# Mutating a helical minibinder against an archaeal MPN domain

The binder covers a largely aromatic surface formed by helices of the target, an MPN domain-containing protein from Candidatus Hadarchaeia, along with a neighbouring loop and charged residues at the rim.

Target sequence: MKLRIKSSDIRKIEGHALESFPNECVGLMIGKTQKNVFETIEVVRAKNTLNSPVAFEADPQFVYDVYKDAEKRGLQLIGIYHSHPNLRAYVSARDAEFMKFWGRLVWLILGVGRDEIVERKAFMMKDGKVYEVEVEIVGS

Starting binder, 84 residues: MSKREKRIKILKIFKEIKKLVDEAAKKVDNMEEAIKYRKKLAKRFENDPDARVLFAFQINTLFSRVAHKQYLRRLERRRRRRRR

All structures are computed, and each mutation's effect is inferred from the modelled interface, not measured. Mutated positions belong to the binder and lie in its third helix unless noted.

## V to F at position 53, N to S at 60

Binder V53 touches target Y67 and W102, while N60 rests against target F98. Computed binding is essentially unchanged, and the starting design remains the parent sequence. F53 additionally reaches target Y64 and S60 still meets F98, but contacts lost at binder R52 and A56 may offset any gain.

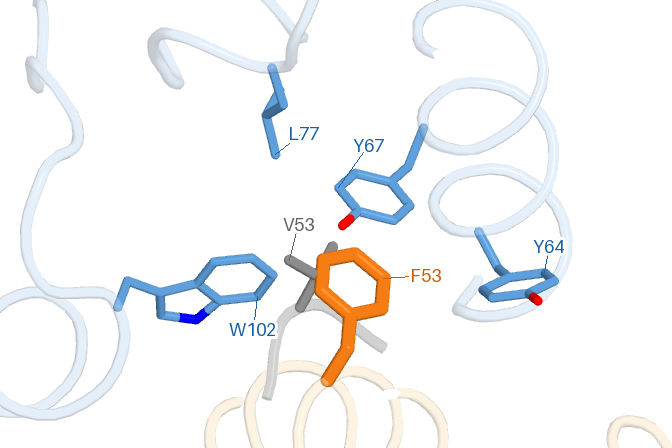
V to F at position 53 near target Y64, Y67, L77 and W102, with the old side chain gray, the new orange and target residues blue. The close-ups each come from a single predicted structure, whose polar contacts are dashed; the text counts only contacts that most of the models share.

## D to Q at position 50, L to F at 54, F to Q at 57

Binder D50 hydrogen-bonds to target Y67 and pairs with K68. L54 touches target Y64, and F57 sits among target A58, V63, I80, F98 and W102. The variant is expected to reduce affinity and is dropped. F54 adds target Y67, but Q50 makes no steady contact and Q57 keeps only V63 and W102. The lost salt bridge and a polar amide in a hydrophobic pocket could both contribute.

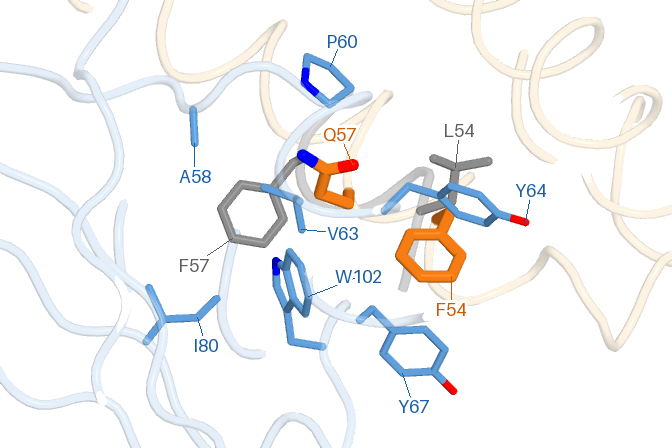
F to Q at position 57 and L to F at 54, near target V63, Y64, Y67 and W102.

## F to Y at position 57, T to Y at 61, H to Y at 68

Binder F57 occupies that pocket, T61 touches target E57, and H68 meets target L50 and S52. The predicted effect is strongly negative, so the parent sequence stays. The model cannot place this binder reliably, leaving no contacts to interpret. Crowding by the tyrosines is only a guess.

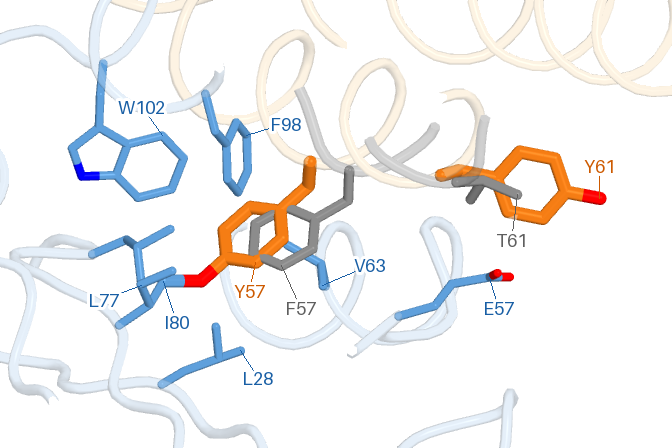
F to Y at position 57 and T to Y at 61, near target E57, V63, I80 and W102.

## A to K at position 56, F to W at 57

Binder A56 lies against target F98, F101 and W102, beside the pocket holding F57. The pair is predicted to stabilize the complex and enters the parent sequence. W57 loses target F98 but reaches L28, F56 and P60, and hydrogen-bonds to the A58 backbone. K56 lies along F101 and W102. The indole plausibly fills the pocket better while satisfying its own polar NH, though neither mutation is tested alone.

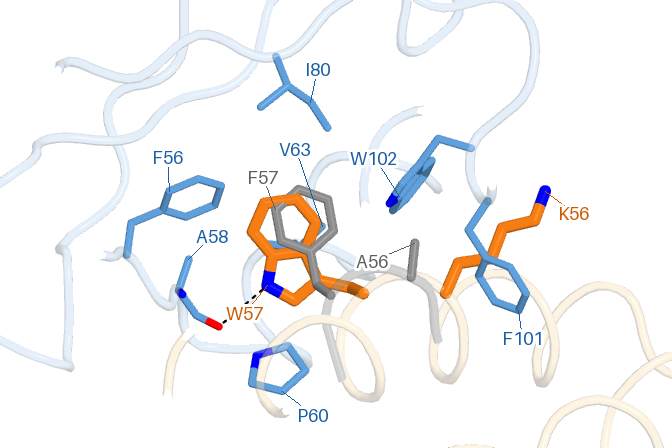
F to W at position 57 and A to K at 56, near target A58, P60, F101 and W102.

## S to N at position 64, Y to F at 71

Binder S64 hydrogen-bonds to the target F56 backbone, and Y71 covers target loop residues P53 and V54. Computed binding drops sharply, and neither mutation is kept. N64 retains the bond and touches target A55, whereas F71 loses steady contact. A looser hold on the loop may be responsible, as may asparagine's extra bulk.

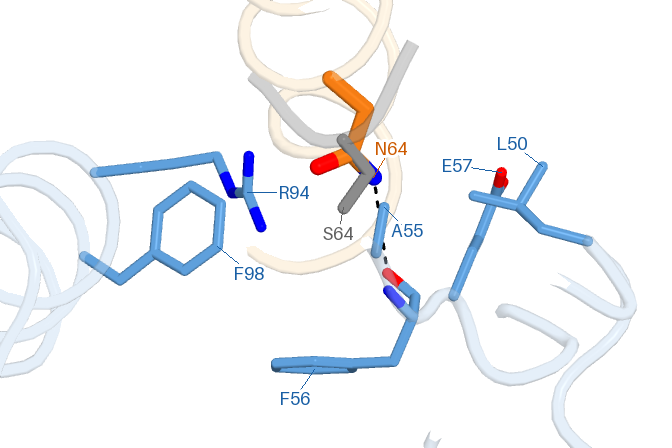
S to N at position 64, near target A55, F56 and E57.

## K to V at position 56, R to H at 65, A to L at 67

Binder K56 touches target F101 and W102, R65 forms a salt bridge with target E57, and A67 meets target R94. By the model, this variant is far less likely to bind, and it is discarded. V56 keeps the same partners, L67 adds target A55, and H65 replaces the salt bridge with a hydrogen bond. Lost charge pairing, crowding at 67 and valine's poor helix propensity are all possible causes.

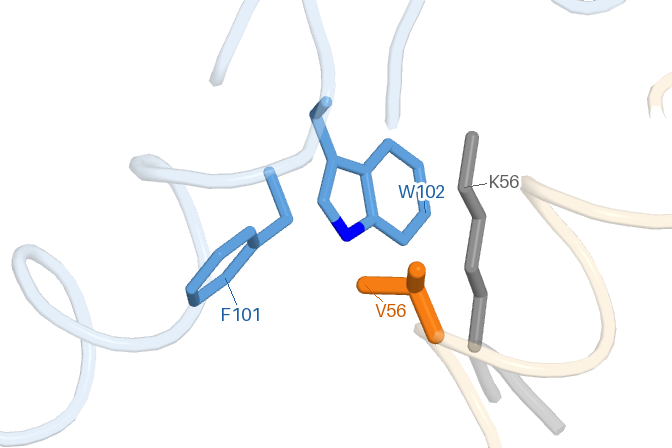
K to V at position 56, near target F101 and W102.

## V to F at position 53

In the current parent sequence, V53 touches target Y64 and Y67. The mutation is expected to enhance affinity and is carried forward. F53 keeps both partners and extends to target V63, L77 and W102, probably filling hydrophobic space beyond valine's reach. Its earlier neutral showing, alongside S60, suggests the benefit may depend on K56 and W57.

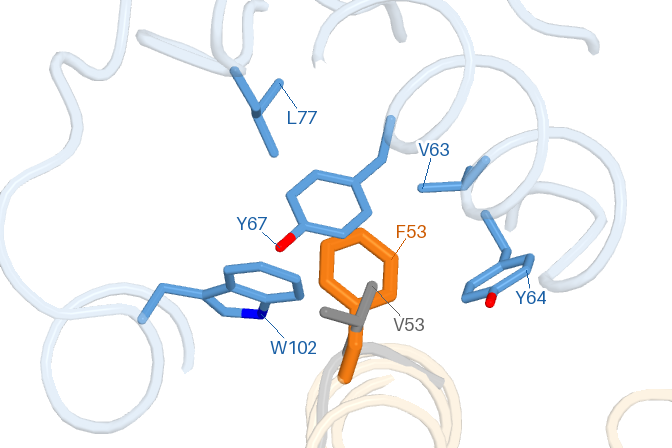
V to F at position 53, near target V63, Y64, Y67, L77 and W102.

## S to I at position 64

Binder S64 hydrogen-bonds to the backbone of target F56. Isoleucine is predicted to destabilize the complex, so serine stays. I64 touches target L50 and A55, but the bond disappears, as does the salt bridge from binder R65 to target E57. Nonpolar contact apparently cannot repay those losses.

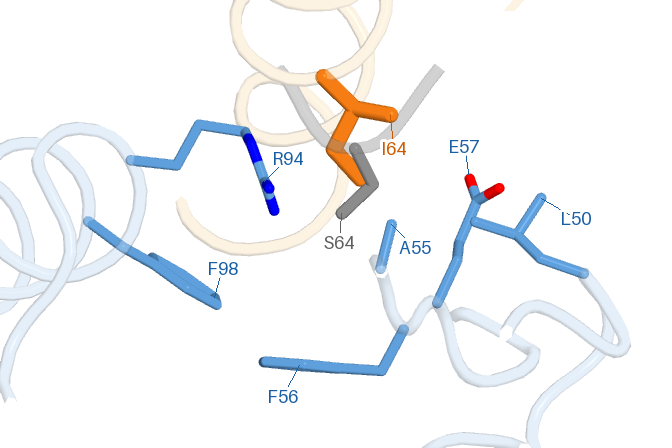
S to I at position 64, near target L50, A55, F56 and E57.

## I to V at position 10

Binder I10, in the first helix, touches target Y64. The predicted effect is neutral, and I10 is retained. Valine still reaches Y64, suggesting the extra carbon matters little.

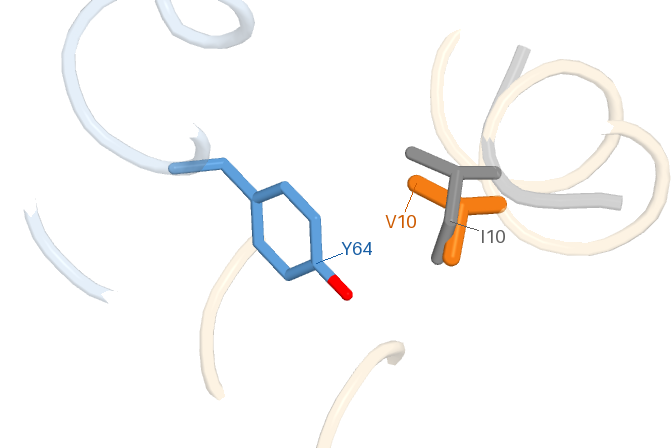
I to V at position 10, near target Y64.

## H to D at position 68

Binder H68 rests against target L50 and S52, hydrogen-bonding to the latter. Computed binding goes down, and the mutation is dropped. D68 preserves the bond but loses the packing, so the ring's surface probably matters.

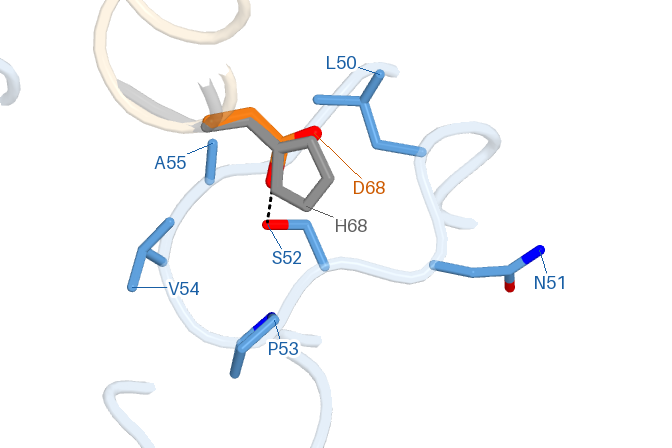
H to D at position 68, near the target loop from L50 to A55.

## T to I at position 61, S to I at 64, A to V at 67

Binder T61, S64 and A67 meet target E57, F56 and R94, respectively. The combination is expected to reduce affinity and is set aside. I61 and V67 keep their partners, while I64 again trades its hydrogen bond for target L50 and A55. Binder H68 also loses the loop. Given its effect alone, I64 may be enough to explain the decline.

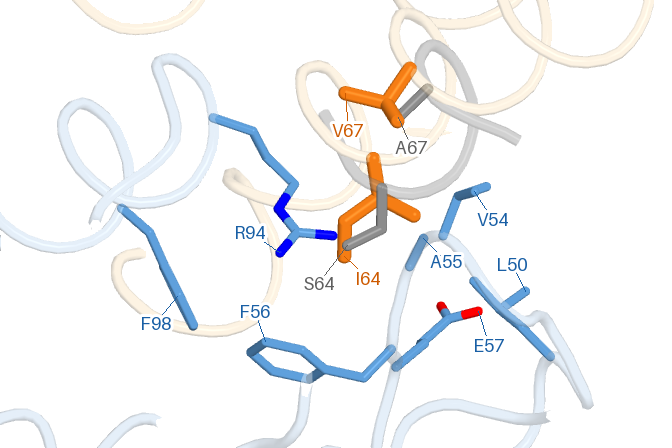
S to I at position 64 and A to V at 67, near target L50, A55, F56 and R94.

## L to A at position 54

Binder L54 leans on target Y64. Computed binding holds steady, and the parent sequence is unchanged. A54 has no steady contact and binder D50 loses its salt bridge, while K56 gains a hydrogen bond to the target F101 backbone. Either the lost contacts are minor or the gain compensates.

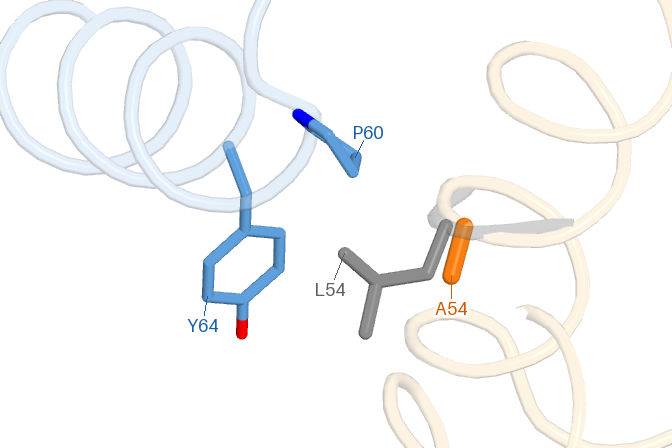
L to A at position 54, near target P60 and Y64.

## N to S at position 60

Binder N60 touches target F98. The complex is predicted to be about as stable as before, so asparagine remains. S60 keeps that contact and binder F63 now also meets F98, suggesting either small polar residue suffices.

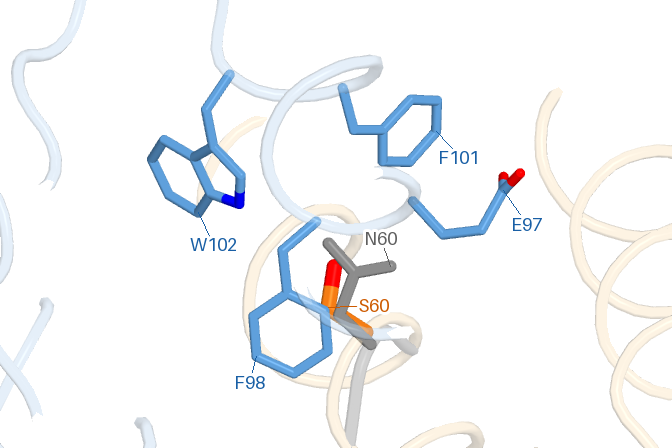
N to S at position 60, near target E97, F98, F101 and W102.

## I to M at position 35, Y to T at 71

Binder I35, in the second helix, touches target E97, and Y71 covers target P53 and V54. The variant is predicted to destabilize the complex severely and is discarded. M35 still meets E97, but T71 only grazes V54, and binder H68 loses target L50. Weaker loop coverage is a likely cause, echoing the F71 variant, although neither isolates position 71.

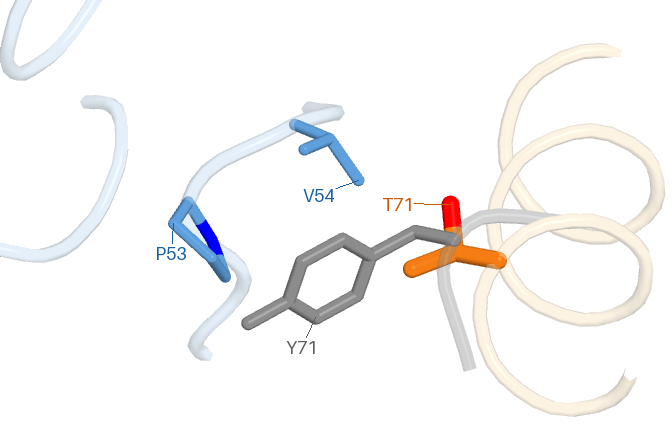
Y to T at position 71, near target P53 and V54.

## R to E at position 82

Binder R82, near the C terminus, has no steady target contact. Expected affinity is about the same, and arginine stays. E82 is equally detached, presumably too distant for the charge reversal to matter.

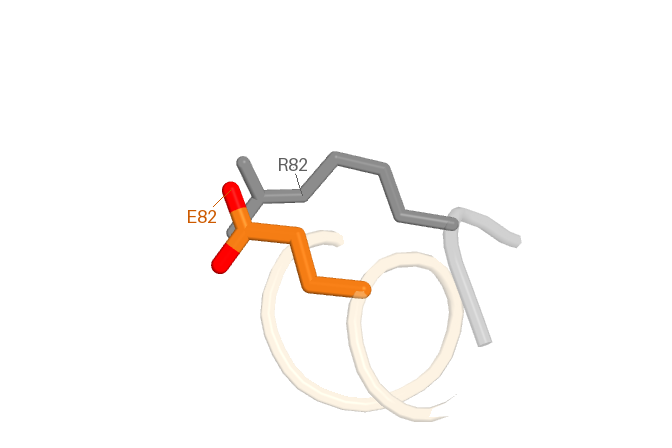
R to E at position 82, with no target residue close enough to draw.

## L to Y at position 54, K to Y at 56, Q to M at 58

Binder L54 touches target Y64, K56 lies along target F101 and W102, and Q58 meets target P60. The predicted effect is positive, and all three mutations are kept. Y54 shifts to target P60 and Q61, M58 stays on P60, and Y56 preserves lysine's contacts, including a backbone hydrogen bond to W102. Binder R52 gains F101, while I10, F14 and R38 shed contacts. Aromatic and nonpolar side chains may better match these target rings, but individual contributions are unresolved.

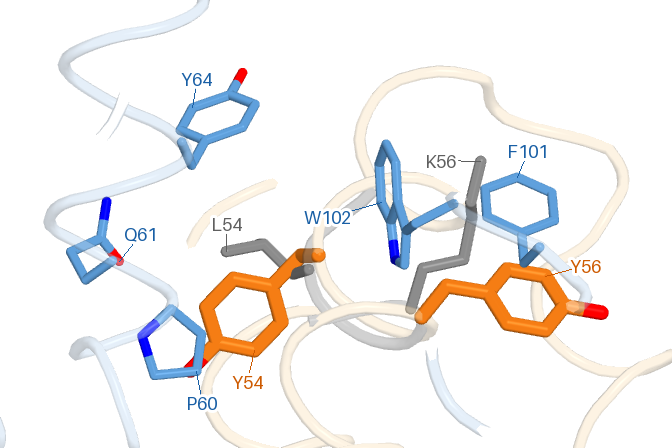
K to Y at position 56 and L to Y at 54, near target P60, Q61, Y64, F101 and W102.

## The resulting design and the target's preferences

This last variant is the best overall, with computed binding far above the start and a confidently predicted interface. It carries F53, Y54, Y56, W57 and M58.

Final binder: MSKREKRIKILKIFKEIKKLVDEAAKKVDNMEEAIKYRKKLAKRFENDPDARFYFYWMINTLFSRVAHKQYLRRLERRRRRRRR

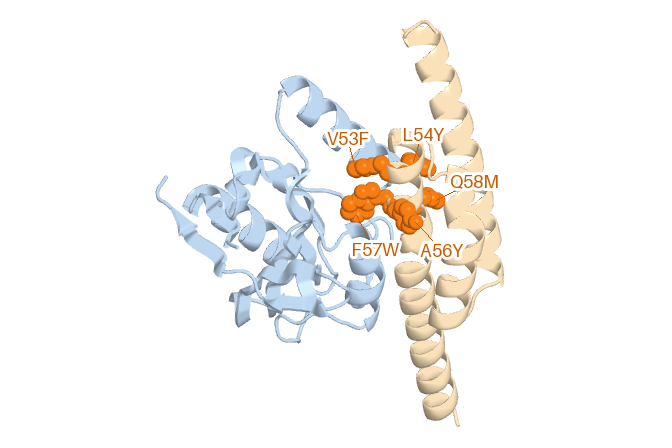
The final complex, with the target pale blue, the binder pale orange and side chains that differ from the start as orange spheres.

The predictions favor an aromatic core on the binder's third helix: W57 in the pocket lined by target V63, I80 and W102, and F53 against target Y64, Y67 and L77. Binder Y54, Y56 and M58 are favored as a group around target P60 and F101. Only F53 shows a predicted gain in isolation.

Along the target loop, the predictions favor keeping a small hydrogen-bonding serine at binder position 64, a histidine ring at 68 and, less certainly, arginine at 65 and tyrosine at 71. Binder positions 10, 60 and 82 tolerate the mutations tried. The model argues against isoleucine at 64 and aspartate at 68, and against combinations that put glutamine or tyrosine at 57, enlarge 61 or 67, or uncover target P53 and V54.